Designing an antibody Fv against an acylphosphatase

The starting design is an antibody Fv that sits against a helix and the neighboring strands of its target, an acylphosphatase from Niastella yeongjuensis. All structures and binding effects described here are predicted by computation, and none has been measured.

Target: MEQTISITVIGLVQGVYYRQSTKEKALELGISGIVKNLPNGNVHILATGTAHQLDELVHWCKQGPPHAKVNSVNVEPMEKQVFMSFVIQRS

Starting design: VH: QVQLVQSGAEVQKPGASVKVSCKASGYTFTSVAINWVRQATGQGLEWMGWMDLDDGKTGYAQKFQGRVTLTRNTSISTAYMELTSLRSEDTAVYYCATQILYLPFSLSAFYYWGQGTLVTVSS VL: DIQLTQSPSSLSASVGDSVTITCRASQGTSSYLAWYQQRPGKVPEVLIYATKFLESGVPSRFSGSGSGTDFTLTISSLQPEDVATYYCQKGSGTTITFGQGTRLEIK

The two are predicted to dock like this:
């Protein structure tokens, strides 16, 4: 039973290995999707998985990698999307 | 595979107490809240309360405040619901169900349910 | 605690009909609402989460809508396997409420 969510991570989250760490965590959990940096300094994630898998990812996102300083994590539901794997999207 | 296995059926007298267990497997026990819901025969679902399994915080429905107590033993991945001062109206099937913690509450629903525990209160 | 009132409490319809079940909250909230299907002798299962999003594997003939105090579940082109009791569920603060249920039968 898979669903898709949009996650926006707000804080000092670019240039601190956030996207790569997100990919590693997502793959560990069995989650597919994409992660990218936004021009405003935030990180954006589209993630497809079970509710439990997505909950664990959101929990991780609130902490992030050691050098990140996460201020907030905003989550929105989306129409289900299928992704082949979990990838970092540039631009 | 997420699974919730509840203790077996109980027969109790009015005024007694019952404690139903709910053993979890297939996910990290403290990563969810547990909710307790009951259903009398031919009746609707009635929410009783919840517990955050990480920090032990609870919330109870007003109807059950003072009679229901939720506890857990994290070392054996088991949640418990105790209902005291039983009456015949408490005869019902009692369910445990999961609720995820970190997605917004509005995105969460009770995705996994135990098989139910019949509690019969008879004189 | 909020209260959820479903209408109708029961209904009987034919295969192929379109049916609508409503859920009205006793006070307005910003929370989303979930719909559950409980087939005879089974535990409840999530049908719709966050008011309008179908859980995986749920047929597209099911749809949800609503906001504020008024929410609907619609089943278009009713099928025999849709015989069940349907429940809405909504959270308020730290408490959760189910509607009283709507029993659907095929005539």
């Amino acid at each position: 039973m898979e669903q898709t969510i949009s996650i926006t991570v707000i804080g000092l989250v670019q240039g601190v290995y956030y996207r790569q760490s997100t990919k590693e965590k997502a793959l560990e959990l069995g989650i597919s999707g994409i992660v990218k940096n936004l021009p405003n300094g935030n990180v954006h994630i589209l993630a497809t998985g079970t509710a439990h898998q997505l909950d664990e990812l959101v929990h991780w996102c609130k902490q992030g990698p050691p050098h990140a300083k996460v201020n907030s994590v905003n989550v929105e539901p989306m129409e289900k999307q299928v992704f082949m794997s979990f990838v970092i999207q540039r631009s | 595979q997420v699974q919730l296995v509840q203790s077996g059926a109980e027969v109790q007298k009015p005024g007694a107490s019952v404690k139903v267990s709910c053993k979890a497997s297939g996910y990290t026990f403290t990563s969810v809240a547990i909710n307790w819901v009951r259903q009398a025969t031919g009746q609707g679902l009635e929410w009783m309360g919840w517990m955050d399994l990480d920090d032990g915080k609870t919330g109870y429905a007003q109807k059950f405040q003072g009679r229901v107590t939720l506890t857990r033993n994290t070392s054996i991945s088991t949640a418990y619901m105790e209902l005291t001062s039983l009456r015949s109206e408490d005869t019902a099937v009692y369910y445990c169900a999961t609720q995820i913690l970190y997605l917004p509450f509005s995105l969460s629903a009770f995705y996994y349910w135990g098989q139910g525990t019949l509690v019969t209160v008879s004189s | 605690d909020i209260q959820l009132t479903q209408s109708p409490s029961s209904l009987s319809a034919s295969v192929g009909d379109s049916v609508t079940i409503t859920c009205r909250a006793s006070q307005g909230t910003s929370s989303y609402l979930a719909w559950y299907q409980q087939r005879p002798g089974k535990v409840p299962e999530v049908l719709i989460y966050a008011t309008k999003f179908l859980e995986s594997g749920v047929p597209s003939r099911f749809s949800g809508s609503g906001s504020g105090t008024d929410f609907t579940l619609t089943i278009s082109s009713l099928q025999p396997e849709d015989v069940a009791t349907y429940y809405c569920q909504k959270g308020s603060g730290t408490t959760i409420t189910f509607g009283q249920g709507t029993r659907l039968e095929i005539k």

Numbering is sequential along each chain. Heavy CDR-H3 lies across the target helix from A51 to K62, where the backbone of heavy L101, Y102 and L103 hydrogen-bonds to target D55. The light chain meets the target's N-terminus and its P77 to E79 stretch. Each design is made from and compared with the best so far, called the parent.

1. Q: What does light F53I, in CDR-L2, do?
A: Predicted affinity falls. Light F53 rests against target P77, M78 and E79, whereas the isoleucine variant cannot be placed reliably. A flat ring probably covers this stretch better than a smaller, branched side chain. The edit is dropped.

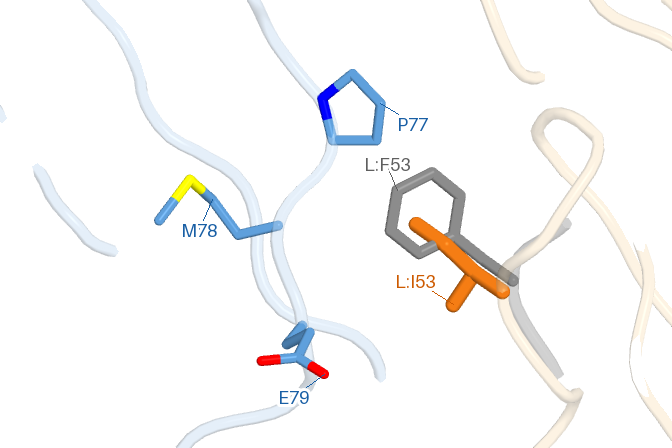
Light F53I beside target P77, M78 and E79, with the old side chain gray, the new one orange and target residues blue. These views use one predicted model apiece and draw its polar contacts as dashes; the text counts only contacts that most of the models share.

2. Q: How do heavy P104L and L107S, both in CDR-H3, fare?
A: They give a predicted loss and are discarded. Heavy P104 touches target V75, while heavy L107 has no consistent partner. The variant's binding position is uncertain. Losing proline's rigidity may loosen the loop, but either edit could be responsible.

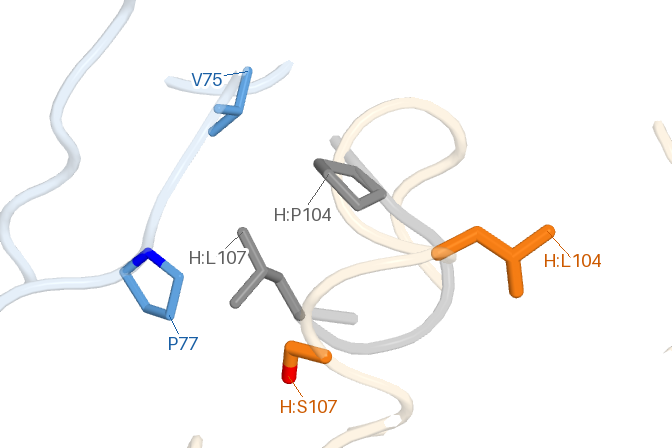
Heavy P104L and L107S with target V75 and P77.

3. Q: What follows from heavy Y102W in CDR-H3?
A: Predicted binding is reduced, so tyrosine stays. It lies along target D55, V58, H59 and K62, and no dependable complex emerges with tryptophan. The larger double ring may fit poorly on this face of the helix.

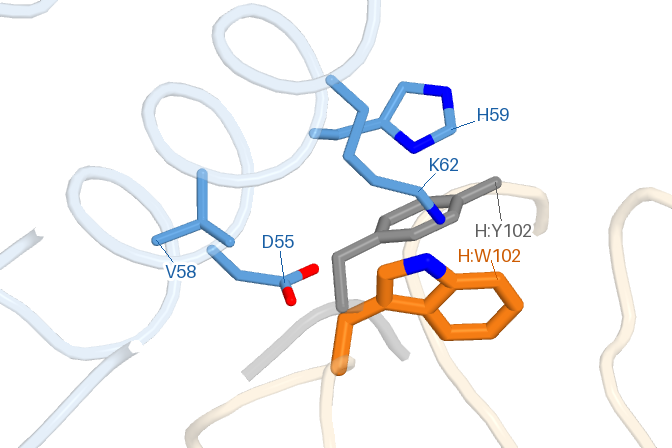
Heavy Y102W with target D55, V58, H59 and K62.

4. Q: What about heavy Y111W in CDR-H3 with light Y49D in the framework?
A: The predicted effect is strongly negative. In the parent, heavy Y111 hydrogen-bonds to target Q3 and touches target A51, while light Y49 leans on the same glutamine. The variant has no clear placement. Both edits may disturb the surroundings of target Q3, one removing a hydroxyl and the other trading a ring for a charge. Neither is kept.

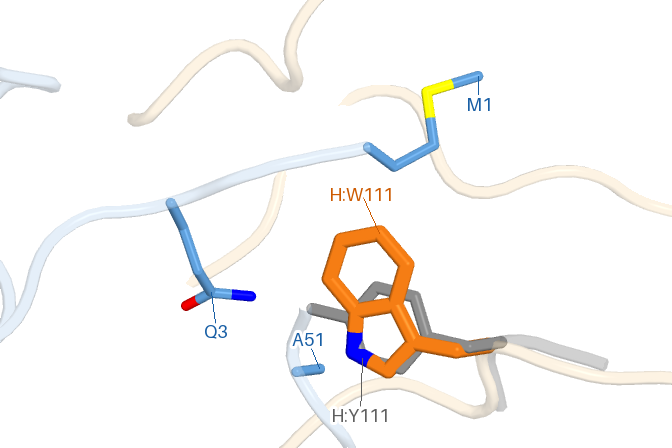
Heavy Y111W, laid onto the parent's pose, with target M1, Q3 and A51.

5. Q: What happens with heavy I100Y in CDR-H3?
A: Predicted affinity rises, and this design becomes the parent. Tyrosine meets the same target residues as isoleucine: A51, H52 and D55. Its broad ring may cover them more fully, though the unchanged partners leave the cause open.

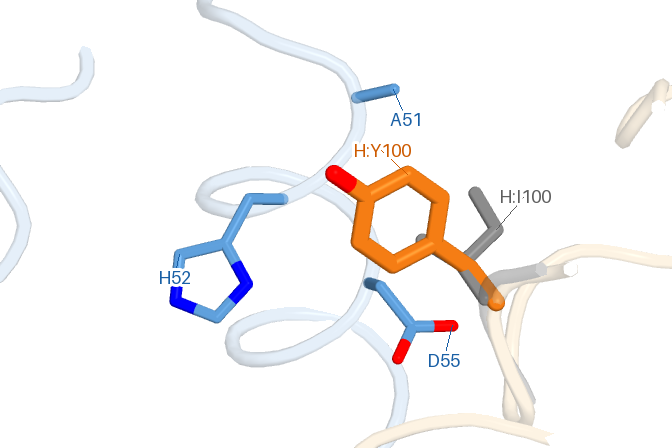
Heavy I100Y with target A51, H52 and D55.

6. Q: What do heavy S108G and A109Y do in CDR-H3?
A: They bring a predicted gain and are carried forward. Neither original residue engages the target consistently, nor does the glycine, but heavy Y109 hydrogen-bonds to target Q3. Heavy F105 also gains contact with target I5 and P77, while heavy L107 loses its contact with that proline. Tyrosine's reach and glycine's flexibility may together reseat the loop.

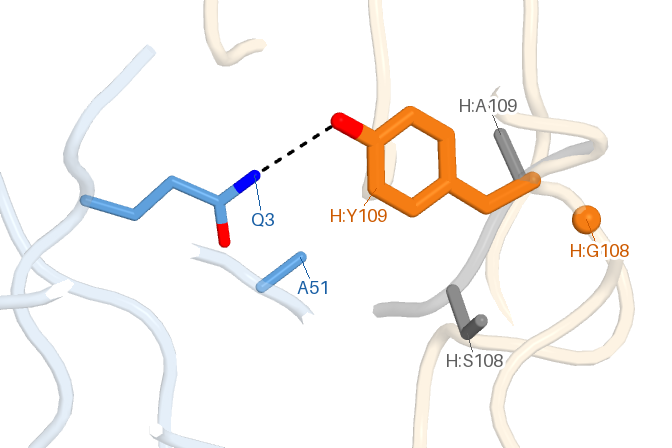
Heavy A109Y and S108G with target Q3 and A51.

7. Q: How does heavy Y111F fare alongside light E55D in CDR-L2?
A: Predicted binding is essentially unchanged, and the parent stays. Heavy Y111 now only grazes target M1, and phenylalanine makes no lasting contact. Light residue 55 swaps a faint touch on target Q3 for one on target M1. Such marginal positions plausibly tolerate conservative edits.

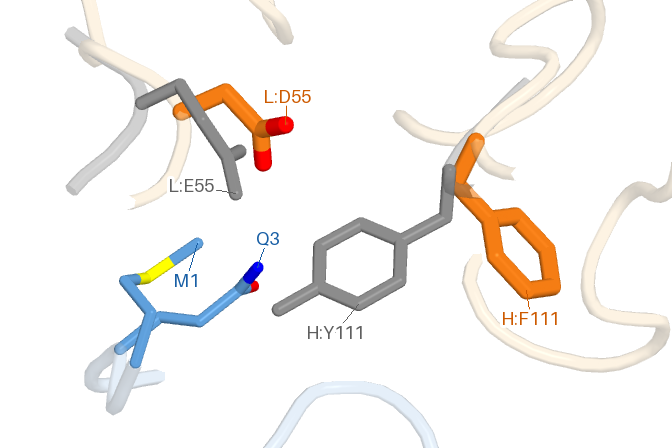
Heavy Y111F and light E55D with target M1 and Q3.

8. Q: What comes of heavy L101Y with heavy Y102H in CDR-H3?
A: The result is a large predicted loss, and both are dropped. Heavy residue 101 loses its backbone hydrogen bond to target D55. Heavy H102 keeps the parent's hydrogen bonds to target D55 and H59 but no longer reaches target K62. Heavy L103 trades target A51 for V58, and light S56 loses its hydrogen bond to target M1. The interface seems to shift, though neither edit can be singled out.

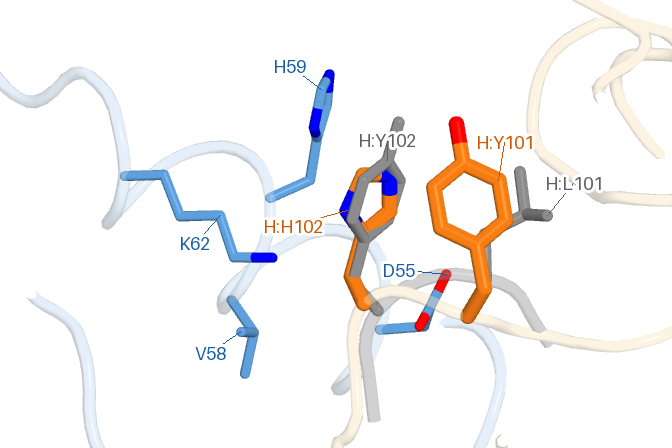
Heavy Y102H and L101Y with target D55, V58, H59 and K62.

9. Q: What if heavy L101H is paired with light Y49N?
A: The pair is computed to be highly unfavorable and is not kept. The parent's residues supply a backbone bond to target D55 and a ring against target Q3, respectively. The variant cannot be positioned with confidence. Either polar replacement might remove useful nonpolar surface.

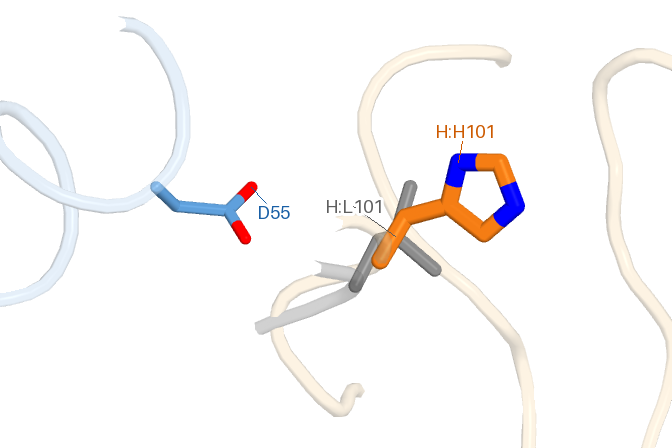
Heavy L101H with target D55.

10. Q: What is the effect of heavy F29E in CDR-H1?
A: The predicted effect is negative, so phenylalanine remains. It has no regular target contact, while glutamate brushes target E56. Repulsion between the two acids, or lost support within the antibody, could explain the result.

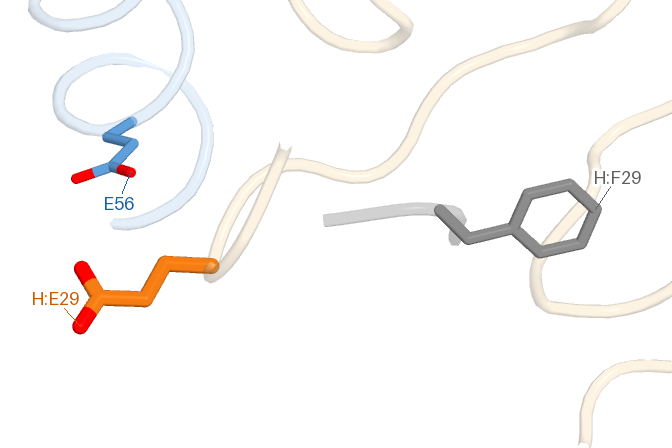
Heavy F29E near target E56, with the parent laid onto the new pose.

11. Q: How do heavy Y102R and light Y49K perform?
A: Predicted affinity falls sharply, and the parent stands. One tyrosine lines the target helix and hydrogen-bonds to its H59, and the other meets target Q3. The variant's contacts are unresolved. Flexible, positively charged side chains may be poor substitutes for these rings, although their separate effects are unknown.

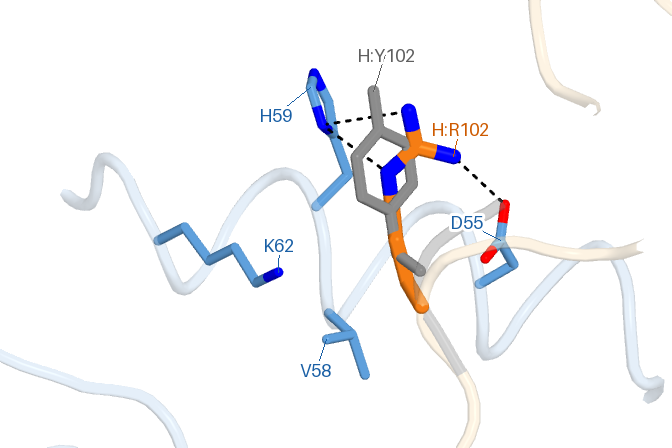
Heavy Y102R with target D55, V58, H59 and K62.

12. Q: What does heavy L107P do in CDR-H3?
A: Predicted binding is improved, making this the new parent. Neither residue holds a contact with the target, so contacts do not explain the gain. Proline may steady the loop in a suitable shape.

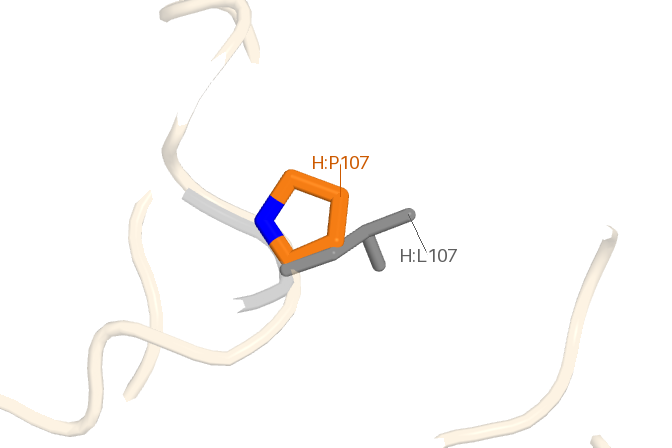
Heavy L107P, with no target residue close enough to draw.

13. Q: What results from heavy L101I with heavy Y111K?
A: The combination is computed to be favorable, and both edits join the parent. Isoleucine preserves the backbone bond to target D55, and lysine just reaches target M1 where tyrosine has no stable contact. Isoleucine's branching near the backbone may brace the loop, but the credit cannot be divided.

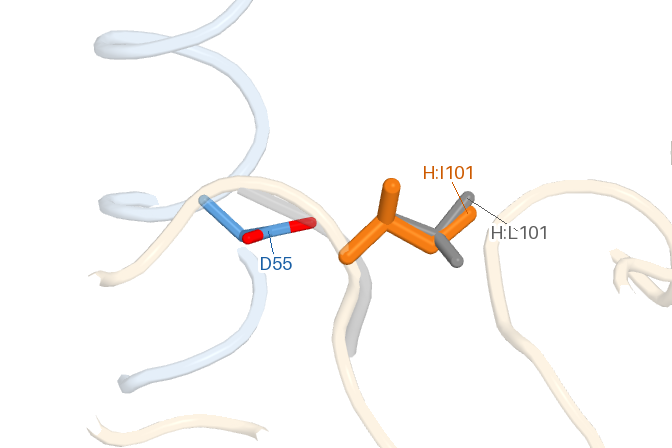
Heavy L101I with target D55.

14. Q: How does light S56L, in CDR-L2, turn out?
A: It gives a predicted loss and is discarded. Serine touches target M1 and hydrogen-bonds to its backbone. Leucine keeps the touch but loses the bond, suggesting that a small polar group is worth more here than hydrophobic bulk.

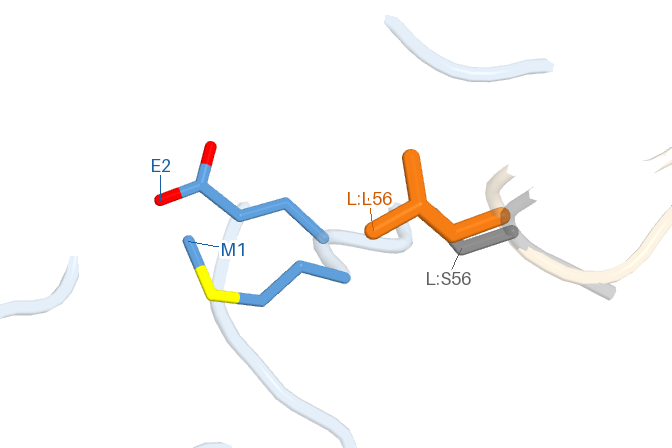
Light S56L with target M1 and E2.

15. Q: What happens with heavy L103F in CDR-H3?
A: Predicted binding is greatly reduced, so leucine stays. It nestles among target I5, A51, L54 and D55, between strand and helix, and bonds to that aspartate through its backbone. Phenylalanine yields no trustworthy arrangement, perhaps because its rigid ring does not fit the space.

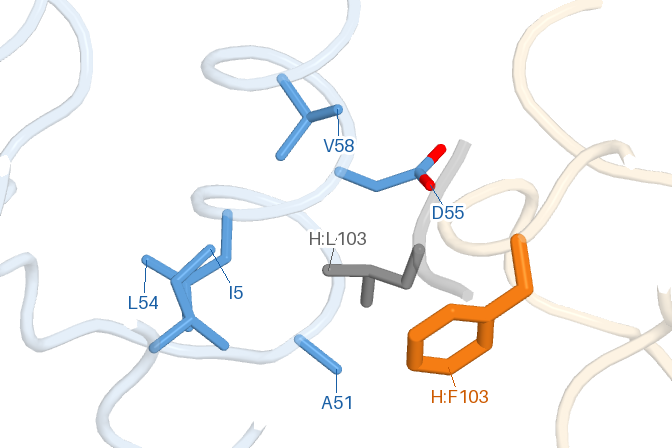
Heavy L103F, laid onto the parent's pose, with target I5, A51, L54, D55 and V58.

16. Q: What do heavy L103H and K111R do together?
A: Their predicted effect is strongly negative, and neither is kept. The complex is too uncertain to assign contacts. Heavy K111 only skims target M1, so the likelier cause is a polar ring in heavy L103's largely nonpolar niche, though arginine may contribute.

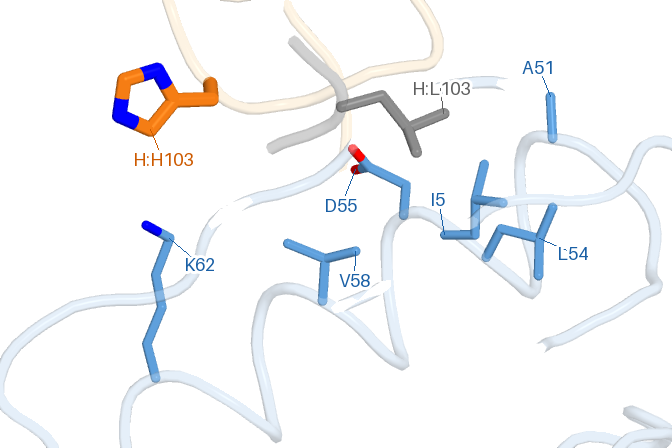
Heavy L103H, laid onto the parent's pose, with target I5, A51, L54, D55, V58 and K62.

The best overall is design 13, a large predicted gain over the start with a confidently modelled interface. It carries heavy I100Y, L101I, L107P, S108G, A109Y and Y111K, with the light chain unchanged.

Final design: VH: QVQLVQSGAEVQKPGASVKVSCKASGYTFTSVAINWVRQATGQGLEWMGWMDLDDGKTGYAQKFQGRVTLTRNTSISTAYMELTSLRSEDTAVYYCATQYIYLPFSPGYFKYWGQGTLVTVSS VL: DIQLTQSPSSLSASVGDSVTITCRASQGTSSYLAWYQQRPGKVPEVLIYATKFLESGVPSRFSGSGSGTDFTLTISSLQPEDVATYYCQKGSGTTITFGQGTRLEIK

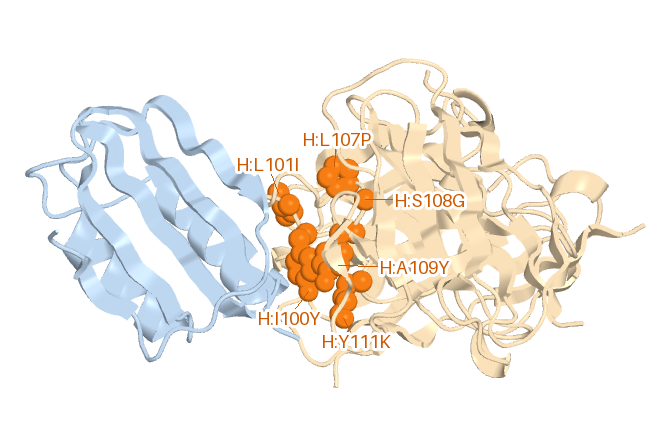
The final complex, with the target pale blue, the binder pale orange and side chains that differ from the start as orange spheres.

For this target, the predictions favor a heavy CDR-H3 whose backbone at 101 to 103 hydrogen-bonds to target D55. They favor tyrosines at heavy 100 and 102 along the helix, an aliphatic residue at heavy 101, and leucine at heavy 103 between helix and strand. The preferred loop also has prolines at 104 and 107, and glycine at 108 beside a tyrosine at 109 that reaches target Q3. In that setting, heavy 111 tolerates change.

On the light chain, the predictions favor rings at 49 and 53, against target Q3 and P77 to E79 respectively, and a small hydrogen-bonding side chain at 56. They argue against rings at heavy 103, tryptophan at heavy 102, glutamate at heavy 29 and branched hydrophobic residues at light 53 or 56. On the weaker evidence of paired edits, they also disfavor rings at heavy 101, histidine or arginine at heavy 102, and nonaromatic polar or charged residues at light 49.